# Side-chain swaps at an antibody interface with a phage head-to-tail stopper

The surface covered by this antibody Fv lies on the head-to-tail stopper of an unclassified Caudoviricetes phage. It comprises a tryptophan-bearing loop flanked by arginines, a neighbouring stretch of strands with largely nonpolar side chains, and part of the N-terminal segment. Every structure and binding outcome described here is computed, and none has been measured.

Target sequence: MSRGEPVIVHRGPRYDRFGNTIDGGGDVTVRGVVAPGAASRWAESVRDGRSIAYTVFITGQPRDIDTGDAVAIGADDLVTIRDARELSIVVNDWRSPWTARRGLELVALGGVG

Starting design: VH: EVQLVESGGGLVQPGGSLRLSCAASGFTVSSYYMSWVRQAPGKGLEWVSVITDDGEIYYADSVKGRFTISRHNSKNTLYLQMNSLRAEDTAVYYCARDDEGTQVWGQGTTVTVSS VL: DIVMTQSPSFLSASVGDRVTITCRASQGYFFIVAWYQQKPGKAPKLLIYATSDLASGVPSRFSGSGSGTEFTLTISSLQPEDFATYYCQQDNSESPPTFGQGTKLEIK

Co-folded model of the target and the binder:
């Protein structure tokens, strides 16, 4: 049993600064610990009056649960959590000030949950 | 072999000072989060201080202003300078290297603050 | 401050038993927890980090789970070397990491 629950990331294509495609995108599934609403001071700060459906914590490097490959997650990607609608995200590359733990925090923005 | 060895503990009066040392071997201290954790007699664990791999420093509220964590890179040693010691600072002090799923702990050094 | 309360504080069990230790945070929505084992006169040993990840060199009979404010450590088949005191530790980046008060696991 791995940490967290499955989160589907709908990855958009990635481009370099000249507009060339570096990554065609596509759906991947990663594991994250899902909290309802805002779950950190940072999540509250980025909502700016918007509704937060979930905050997702991914410890360490996000990885495809099927392949184990590292997964890049960015601000243009969408997520599906618990078979809900696709949600836009705000992404934070967080780092604990007290321990060596690092990870990714996704604030999934959406409607009434 | 990766090792941490604490030293510098002892008996000290309230208001006194001690400096603890944590000598590291088998790795470079400045490349890791390095922490002090203490355990009072018969009690649980209490985090005291950390210096991160980027050199940022944090303290527990109970010691802030009185304790100073530092490292000396050429000696590969972590320090904890403890000033204005109080009876509640009596504990075994451990140093630890924190690296997500792998930690290294020293054996601990005992500090007793008593009249 | 976040208080981590462990349950039970004391547990008596036999070799081969399944045991579960619970750790609950006083407030908040989400924590990443670690679990430690400590034997008398020894430094703590990390068992579980990031709530459910097994630390390097730790036997697979140890597992961690939980979310929100409640977390568990499970030992699936207790071995003689598992009799020790266990501590949880929270890390949520908003307060200093705090340990639970400990659970002493003794042989029946």
């Amino acid at each position: 049993m791995s940490r967290g629950e499955p989160v589907i990331v709908h990855r958009g294509p990635r481009y370099d600064r000249f507009g060339n495609t570096i990554d065609g995108g596509g759906d991947v599934t990663v594991r994250g610990v899902v909290a309802p609403g805002a779950a950190s001071r940072w999540a509250e700060s980025v909502r700016d009056g918007r509704s937060i459906a979930y905050t997702v914590f991914i410890t360490g490097q996000p990885r495809d649960i099927d392949t184990g490959d590292a997964v890049a997650i960015g601000a243009d990607d969408l997520v599906t959590i618990r078979d809900a609608r696709e949600l836009s995200i705000v992404v934070n590359d967080w780092r604990s000030p007290w321990t060596a733990r690092r990870g990714l925090e996704l604030v999934a923005l959406g409607g009434v949950g | 072999e990766v090792q941490l060895v604490e030293s510098g503990g002892g008996l000290v009066q309230p208001g006194g000072s001690l400096r603890l040392s944590c000598a590291a071997s088998g790795f470079t201290v400045s490349s890791y989060y390095m922490s002090w954790v203490r355990q009072a007699p018969g009690k649980g664990l209490e985090w005291v201080s950390v210096i991160t791999d980027d050199g940022e420093i944090y303290y527990a509220d109970s010691v802030k202003g009185r304790f100073t964590i530092s490292r000396h890179n050429s000696k590969n040693t972590l320090y904890l300078q403890m000033n204005s010691l109080r009876a509640e600072d009596t504990a075994v002090y451990y140093c630890a290297r924190d690296d997500e799923g792998t930690q290294v702990w020293g054996q601990g050094t005992t500090v007793t603050v008593s009249s | 401050d976040i208080v981590m309360t462990q349950s039970p504080s004391f547990l008596s069990a036999s070799v081969g038993d399944r045991v579960t230790i619970t750790c609950r945070a006083s407030q908040g929505y989400f924590f990443i927890v670690a679990w430690y084992q400590q034997k008398p006169g020894k430094a703590p040993k990390l068992l579980i980090y990031a709530t459910s990840d097994l630390a390097s060199g730790v036997p697979s009979r140890f597992s961690g789970s939980g979310s929100g404010t409640e977390f568990t450590l499970t030992i699936s088949s207790l071995q003689p070397e598992d009799f020790a005191t266990y501590y949880c530790q929270q890390d949520n980046s908003e307060s200093p990491p705090t340990f639970g008060q400990g659970t002493k696991l003794e042989i029946k």

Binder residues are prefixed HC (heavy chain) or LC (light chain), and unprefixed residues belong to the target. Numbering runs sequentially along each chain. Each design is made from, and compared with, the best so far, called the working design.

## 1. LC I32V

LC I32, in CDR-L1, rests against target W94. Shortening it to valine is predicted to be tolerated, and the working design stays as it is. Valine only grazes T59 and W94, which suggests that the missing methyl group contributes little.

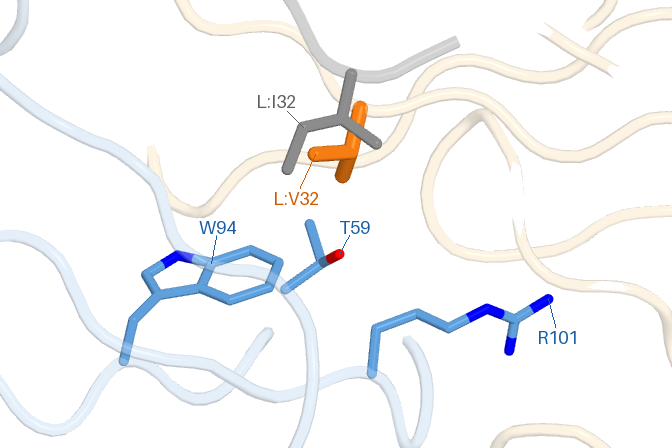
LC I32V beside target T59, W94 and R101, with the old side chain gray, the new one orange and target residues blue. Here and below, any dashes link polar atoms that lie close in one sampled model; the description keeps to bonds found in a majority of the models.

## 2. LC S52E

In CDR-L2, LC S52 lies against R3. With glutamate here, predicted binding is about the same, and the swap is not kept. The acid forms a salt bridge with R3 and a hydrogen bond with S2. Elsewhere HC D53 loses its salt bridge to R102, which may offset the gain.

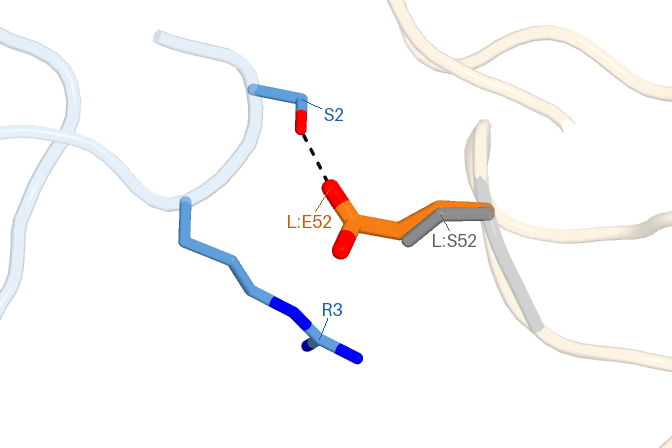
LC S52E with target S2 and R3, the old binder superimposed on the new pose.

## 3. LC A50Q

LC A50, also in CDR-L2, contacts T59. The glutamine design comes out level in the prediction, so alanine remains. The longer side chain still meets T59, suggesting spare room here. LC Q89 gains a hydrogen bond to R101, while HC D53 parts from R102.

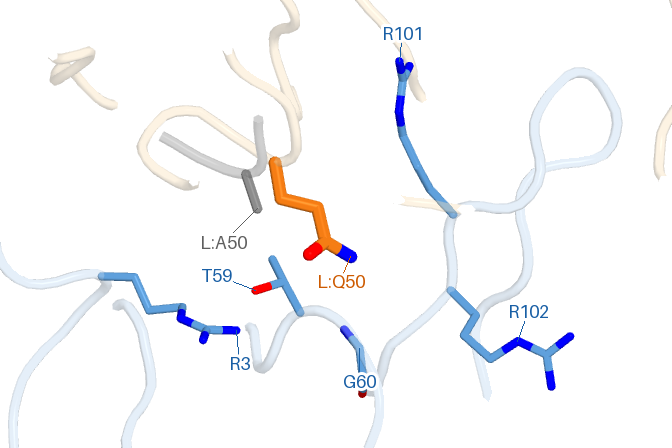
LC A50Q among target R3, T59, G60, R101 and R102.

## 4. LC P96V + LC P97G

Both of these CDR-L3 prolines sit against target W98. Replacing them together leaves predicted binding essentially unchanged, and neither swap is retained. Valine preserves the contact with W98, whereas glycine scarcely reaches it. The other binder residues around the tryptophan probably continue to enclose it.

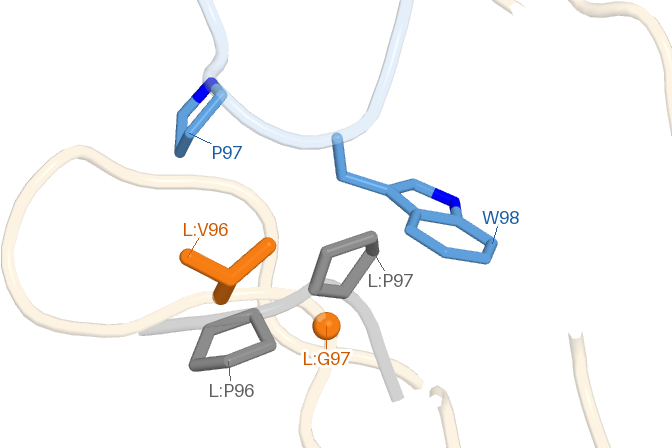
LC P96V + LC P97G next to target P97 and W98.

## 5. HC E56G + LC S93P

HC E56, in CDR-H2, has no consistent target contact, and LC S93, in CDR-L3, only brushes P97. The pair is neither superior nor inferior by the score and is set aside. The proline settles against W94, but any benefit is apparently small or cancelled by the glycine swap.

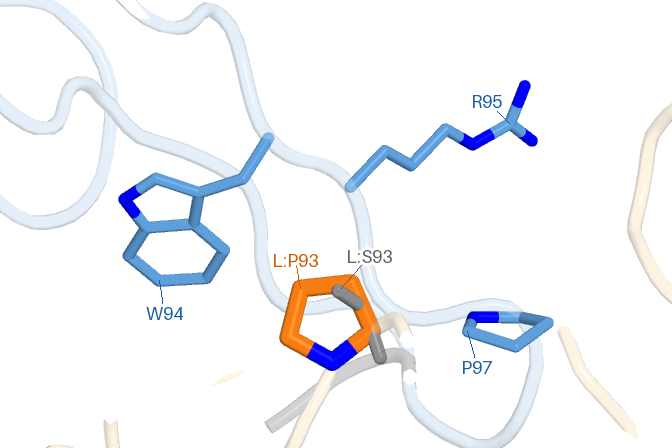
LC S93P near target W94, R95 and P97, the old binder superimposed on the new pose.

## 6. HC D53S

From CDR-H2, HC D53 forms salt bridges with R95 and R102. Serine is predicted to be tolerated, though without a gain that would carry it forward. It makes no lasting contact, and neighbouring HC D54 also loses its bridge to R95. These ion pairs seem to add little, perhaps because water competes well for the charges.

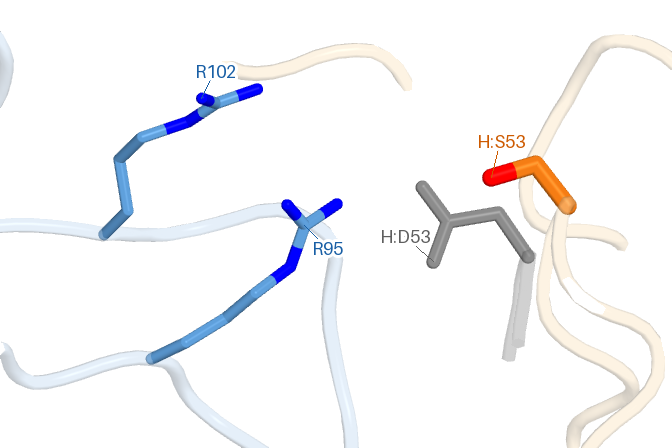
HC D53S with target R95 and R102.

## 7. LC Y29F + LC F30K

In CDR-L1, LC Y29 touches A39, and LC F30 lies on V33 and F57. The double swap ties with the working design in the prediction and is not adopted. LC F29 keeps the A39 contact, while LC K30 meets F57, presumably through its aliphatic stem. Neither the hydroxyl of LC Y29 nor the ring of LC F30 appears essential in this setting.

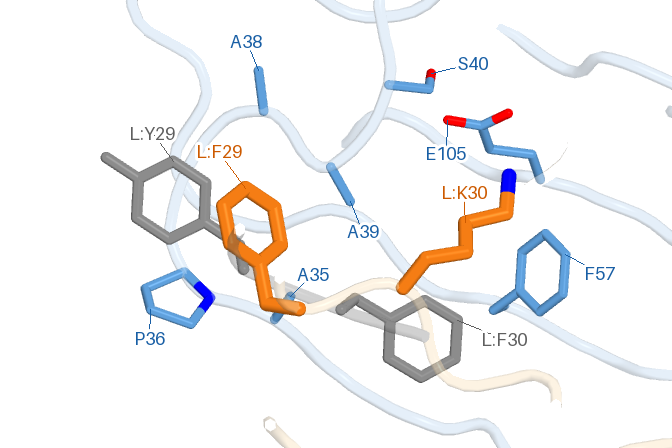
LC Y29F + LC F30K with nearby target residues, including A35, P36, A39 and F57.

## 8. LC Y29E

Here glutamate replaces the tyrosine that rests on A39. The design is predicted to bind worse and is discarded. No reliable placement on the target emerges, so new contacts cannot be described. Since phenylalanine is accepted in design 7, this small nonpolar patch plausibly suits a ring better than a charge.

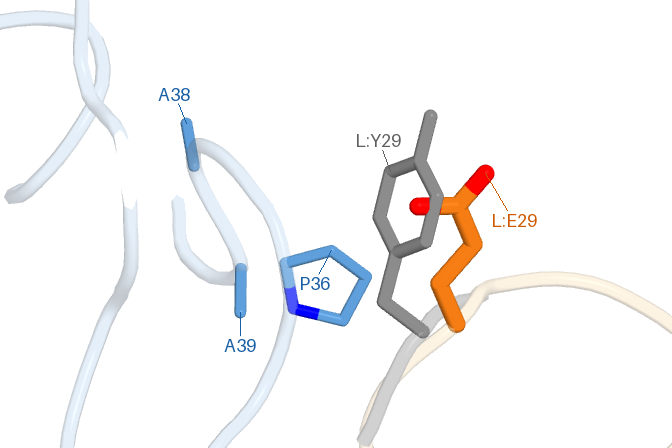
LC Y29E near target P36, A38 and A39, the variant superimposed on the earlier design's pose.

## 9. HC Y33W + LC I32V

HC Y33, in CDR-H1, lies across R95, W98, T99 and A100, hydrogen bonding to R95 and the S96 backbone; LC I32 contacts W94. Predicted binding is weaker with the two swaps, and both are dropped. The modelled complex is too uncertain to interpret. Because LC I32V alone is tolerated, suspicion falls on the tryptophan, which is bulkier than tyrosine and lacks its hydroxyl.

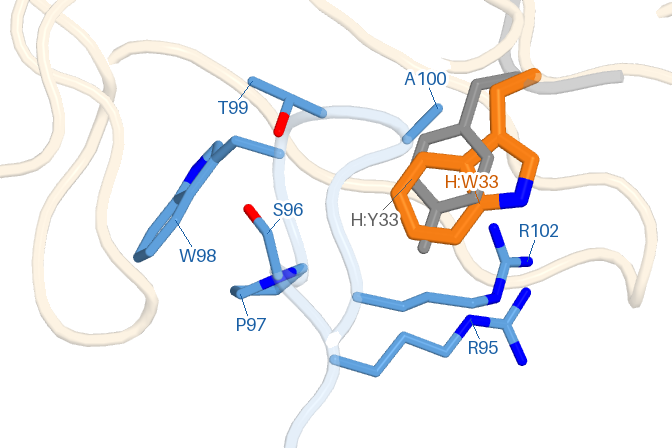
HC Y33W beside target R95 through A100 and R102, the variant superimposed on the earlier design's pose.

## 10. LC A50E

This swap puts an acid in place of the alanine that contacts T59. It makes no appreciable difference to the prediction, and the starting sequence remains the working design. Glutamate pairs with R3, hydrogen bonds to T59 and touches R101, while the HC D53 bridge to R102 disappears. The cost of stripping water from the acid may cancel its new interactions.

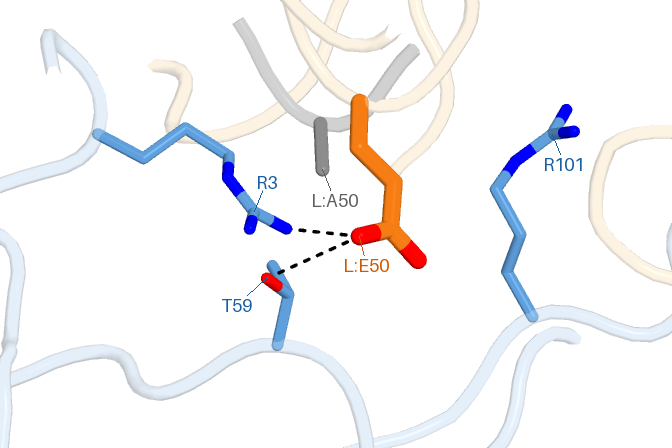
LC A50E with target R3, T59 and R101.

## 11. HC Y58S + LC S93E

HC Y58, in CDR-H2, leans on target P97, which LC S93 only skims. This design comes out ahead in the prediction and becomes the working design. The contacts do not explain why: HC S58 hardly reaches P97 or W98, LC E93 sits near the like-charged E105, and LC D53 loses its salt bridge to R3. Neither swap can be credited separately.

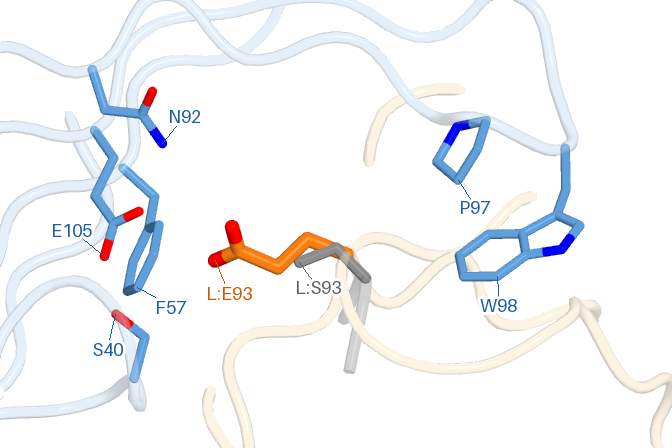
LC S93E with surrounding target residues, including S40, F57, P97, W98 and E105.

## 12. HC S58D + HC D99S

HC S58 is in marginal contact with P97 and W98, as HC D99 of CDR-H3 is with A100. Predicted binding holds steady, and the pair is not carried forward. HC D58 hydrogen bonds to W98, and HC S99 makes a backbone hydrogen bond with R101. LC D91 loses its bond to S96, so the design may simply trade polar contacts.

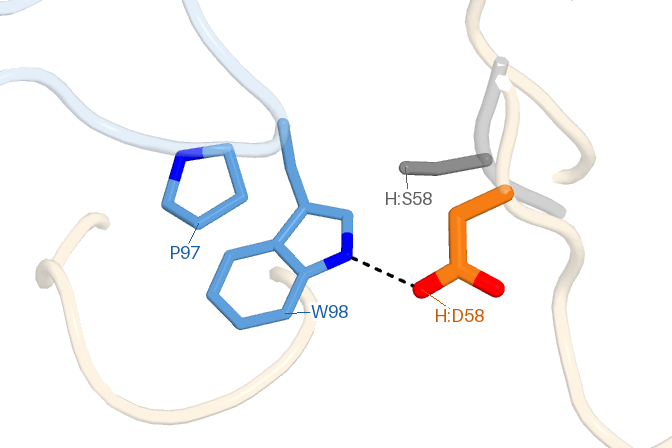
HC S58D beside target P97 and W98.

## 13. LC F30L

In the working design, LC F30 rests on F57 and W94. Leucine is predicted to be advantageous, and the swap is kept. The leucine itself has no persistent contact, but LC F31 now meets V33, LC Y29 hydrogen bonds to the V34 backbone, and HC E100 reaches R102. Polar links from HC Y33 and HC D54 to R95 are lost. Removing the ring may let CDR-L1 settle more favorably on the strands, although lysine, in the different setting of design 7, brings no such gain.

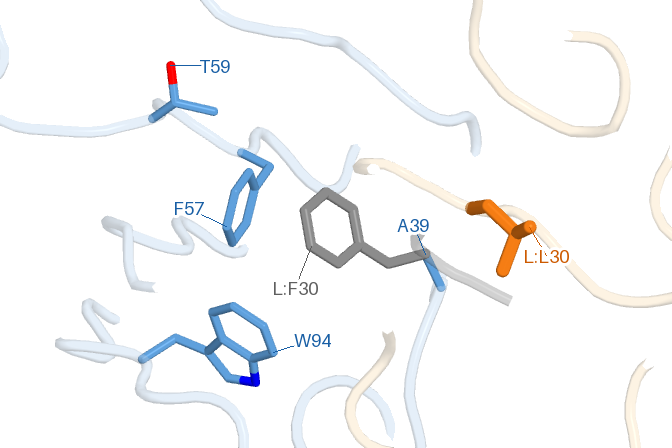
LC F30L with target A39, F57, T59 and W94.

## 14. HC V50L + LC N92S

HC V50, in CDR-H2, abuts W98, while LC N92 of CDR-L3 lightly touches W94, P97 and W98. The result is inferior by the score, so both swaps are abandoned. Leucine still contacts W98 and serine makes a backbone hydrogen bond to it, but HC E100 leaves R102. Crowding of W98 by the larger leucine is one possibility, though the two effects cannot be separated.

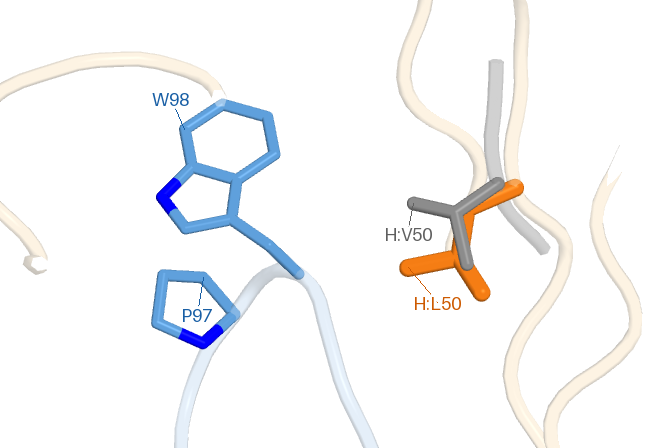
HC V50L next to target P97 and W98.

## 15. LC F31I

LC F31, in CDR-L1, covers a patch formed by V33, A35, A39, T55 and F57. The isoleucine design comes out behind in the prediction, and phenylalanine stays. Isoleucine finds no stable contact, and hydrogen bonds from LC Y29 to V34 and HC E100 to R101 vanish, although LC L30 picks up F57. A shorter, branched side chain probably cannot span this patch as a flat ring does.

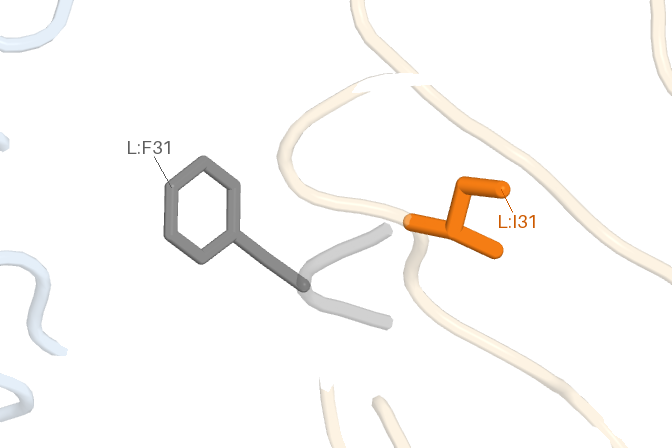
LC F31I, the old binder superimposed on the new pose, with no target residue near enough to draw.

## 16. LC S52F

LC S52 at this stage makes only glancing contact with R3. With phenylalanine, predicted binding is stronger, and the swap joins the working design. The ring lies against S2, R3 and V33; LC D53 gains a hydrogen bond to T59, and LC E93 is no longer close to E105. Given the neutral result for glutamate in design 2, covering nonpolar surface seems more useful here than pairing charges.

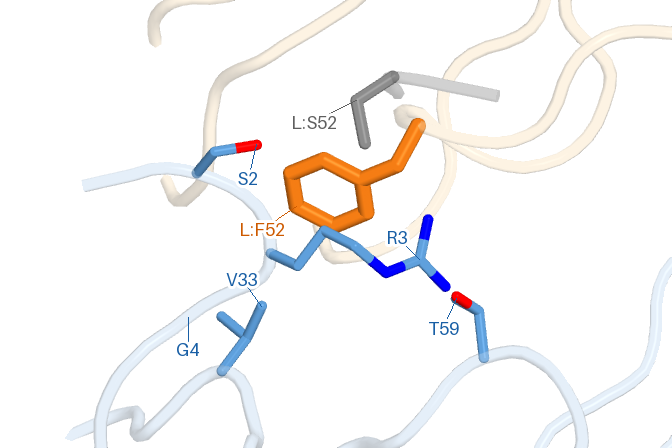
LC S52F among target S2, R3, G4, V33 and T59.

## 17. LC F31P

Proline now replaces the CDR-L1 ring that spans V33, A35, A39, T55 and F57. The design is predicted to bind far worse and is rejected. Proline keeps no regular hold on the target, hydrogen bonds from LC Y29 to V34 and LC E93 to W94 are lost, and LC E93 again approaches E105. Like isoleucine, proline vacates the patch, and its constrained backbone may also distort the loop.

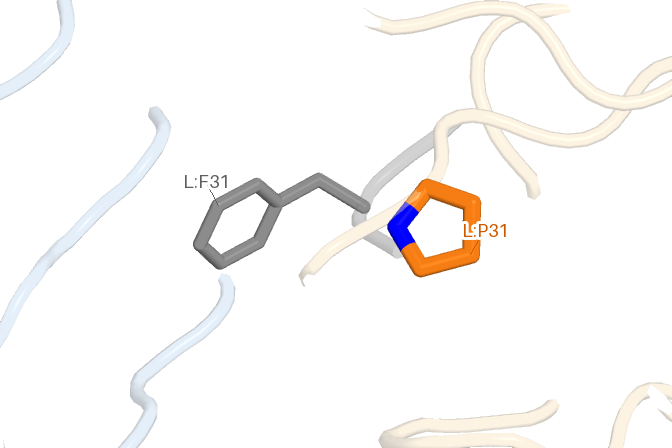
LC F31P, the old binder superimposed on the new pose, with no target residue within drawing range.

## The final design

The best design overall is design 16, which carries HC Y58S + LC F30L + LC S52F + LC S93E. It is predicted to bind far better than the starting antibody, and its interface is modelled with confidence.

Final sequence: VH: EVQLVESGGGLVQPGGSLRLSCAASGFTVSSYYMSWVRQAPGKGLEWVSVITDDGEISYADSVKGRFTISRHNSKNTLYLQMNSLRAEDTAVYYCARDDEGTQVWGQGTTVTVSS VL: DIVMTQSPSFLSASVGDRVTITCRASQGYLFIVAWYQQKPGKAPKLLIYATFDLASGVPSRFSGSGSGTEFTLTISSLQPEDFATYYCQQDNEESPPTFGQGTKLEIK

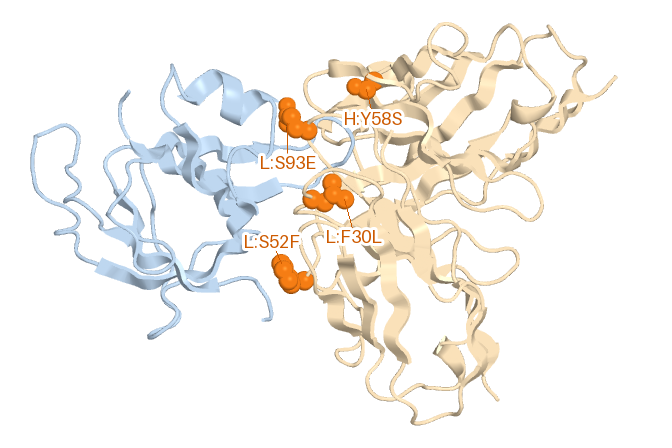
The whole final complex, with the target pale blue, the binder pale orange and side chains that differ from the start as orange spheres.

## What the target wants from a binder

The predictions favor aromatic coverage of the target's strands and N-terminal segment. The clearest case is LC F31, on the patch around V33 and F57. It is flanked by LC F52, against S2, R3 and V33, and by LC Y29, on A35 and P36. At LC position 30, leucine is preferred to phenylalanine, apparently through its effect on its neighbours.

The W98 loop is the other modelled anchor. HC Y33 lies along it, HC W47, HC V50 and CDR-L3 surround the tryptophan, and LC D91 and HC D98 supply hydrogen bonds. Serine at HC position 58 and glutamate at LC position 93 are favored as a pair. Acids face several target arginines, yet adding salt bridges to R3 or removing those to R95 and R102 scarcely moves predicted binding.

The predictions argue against isoleucine and especially proline at LC position 31, and against an acid at LC position 29. Larger side chains at HC positions 33 and 50 also warrant caution, although that evidence comes only from paired swaps.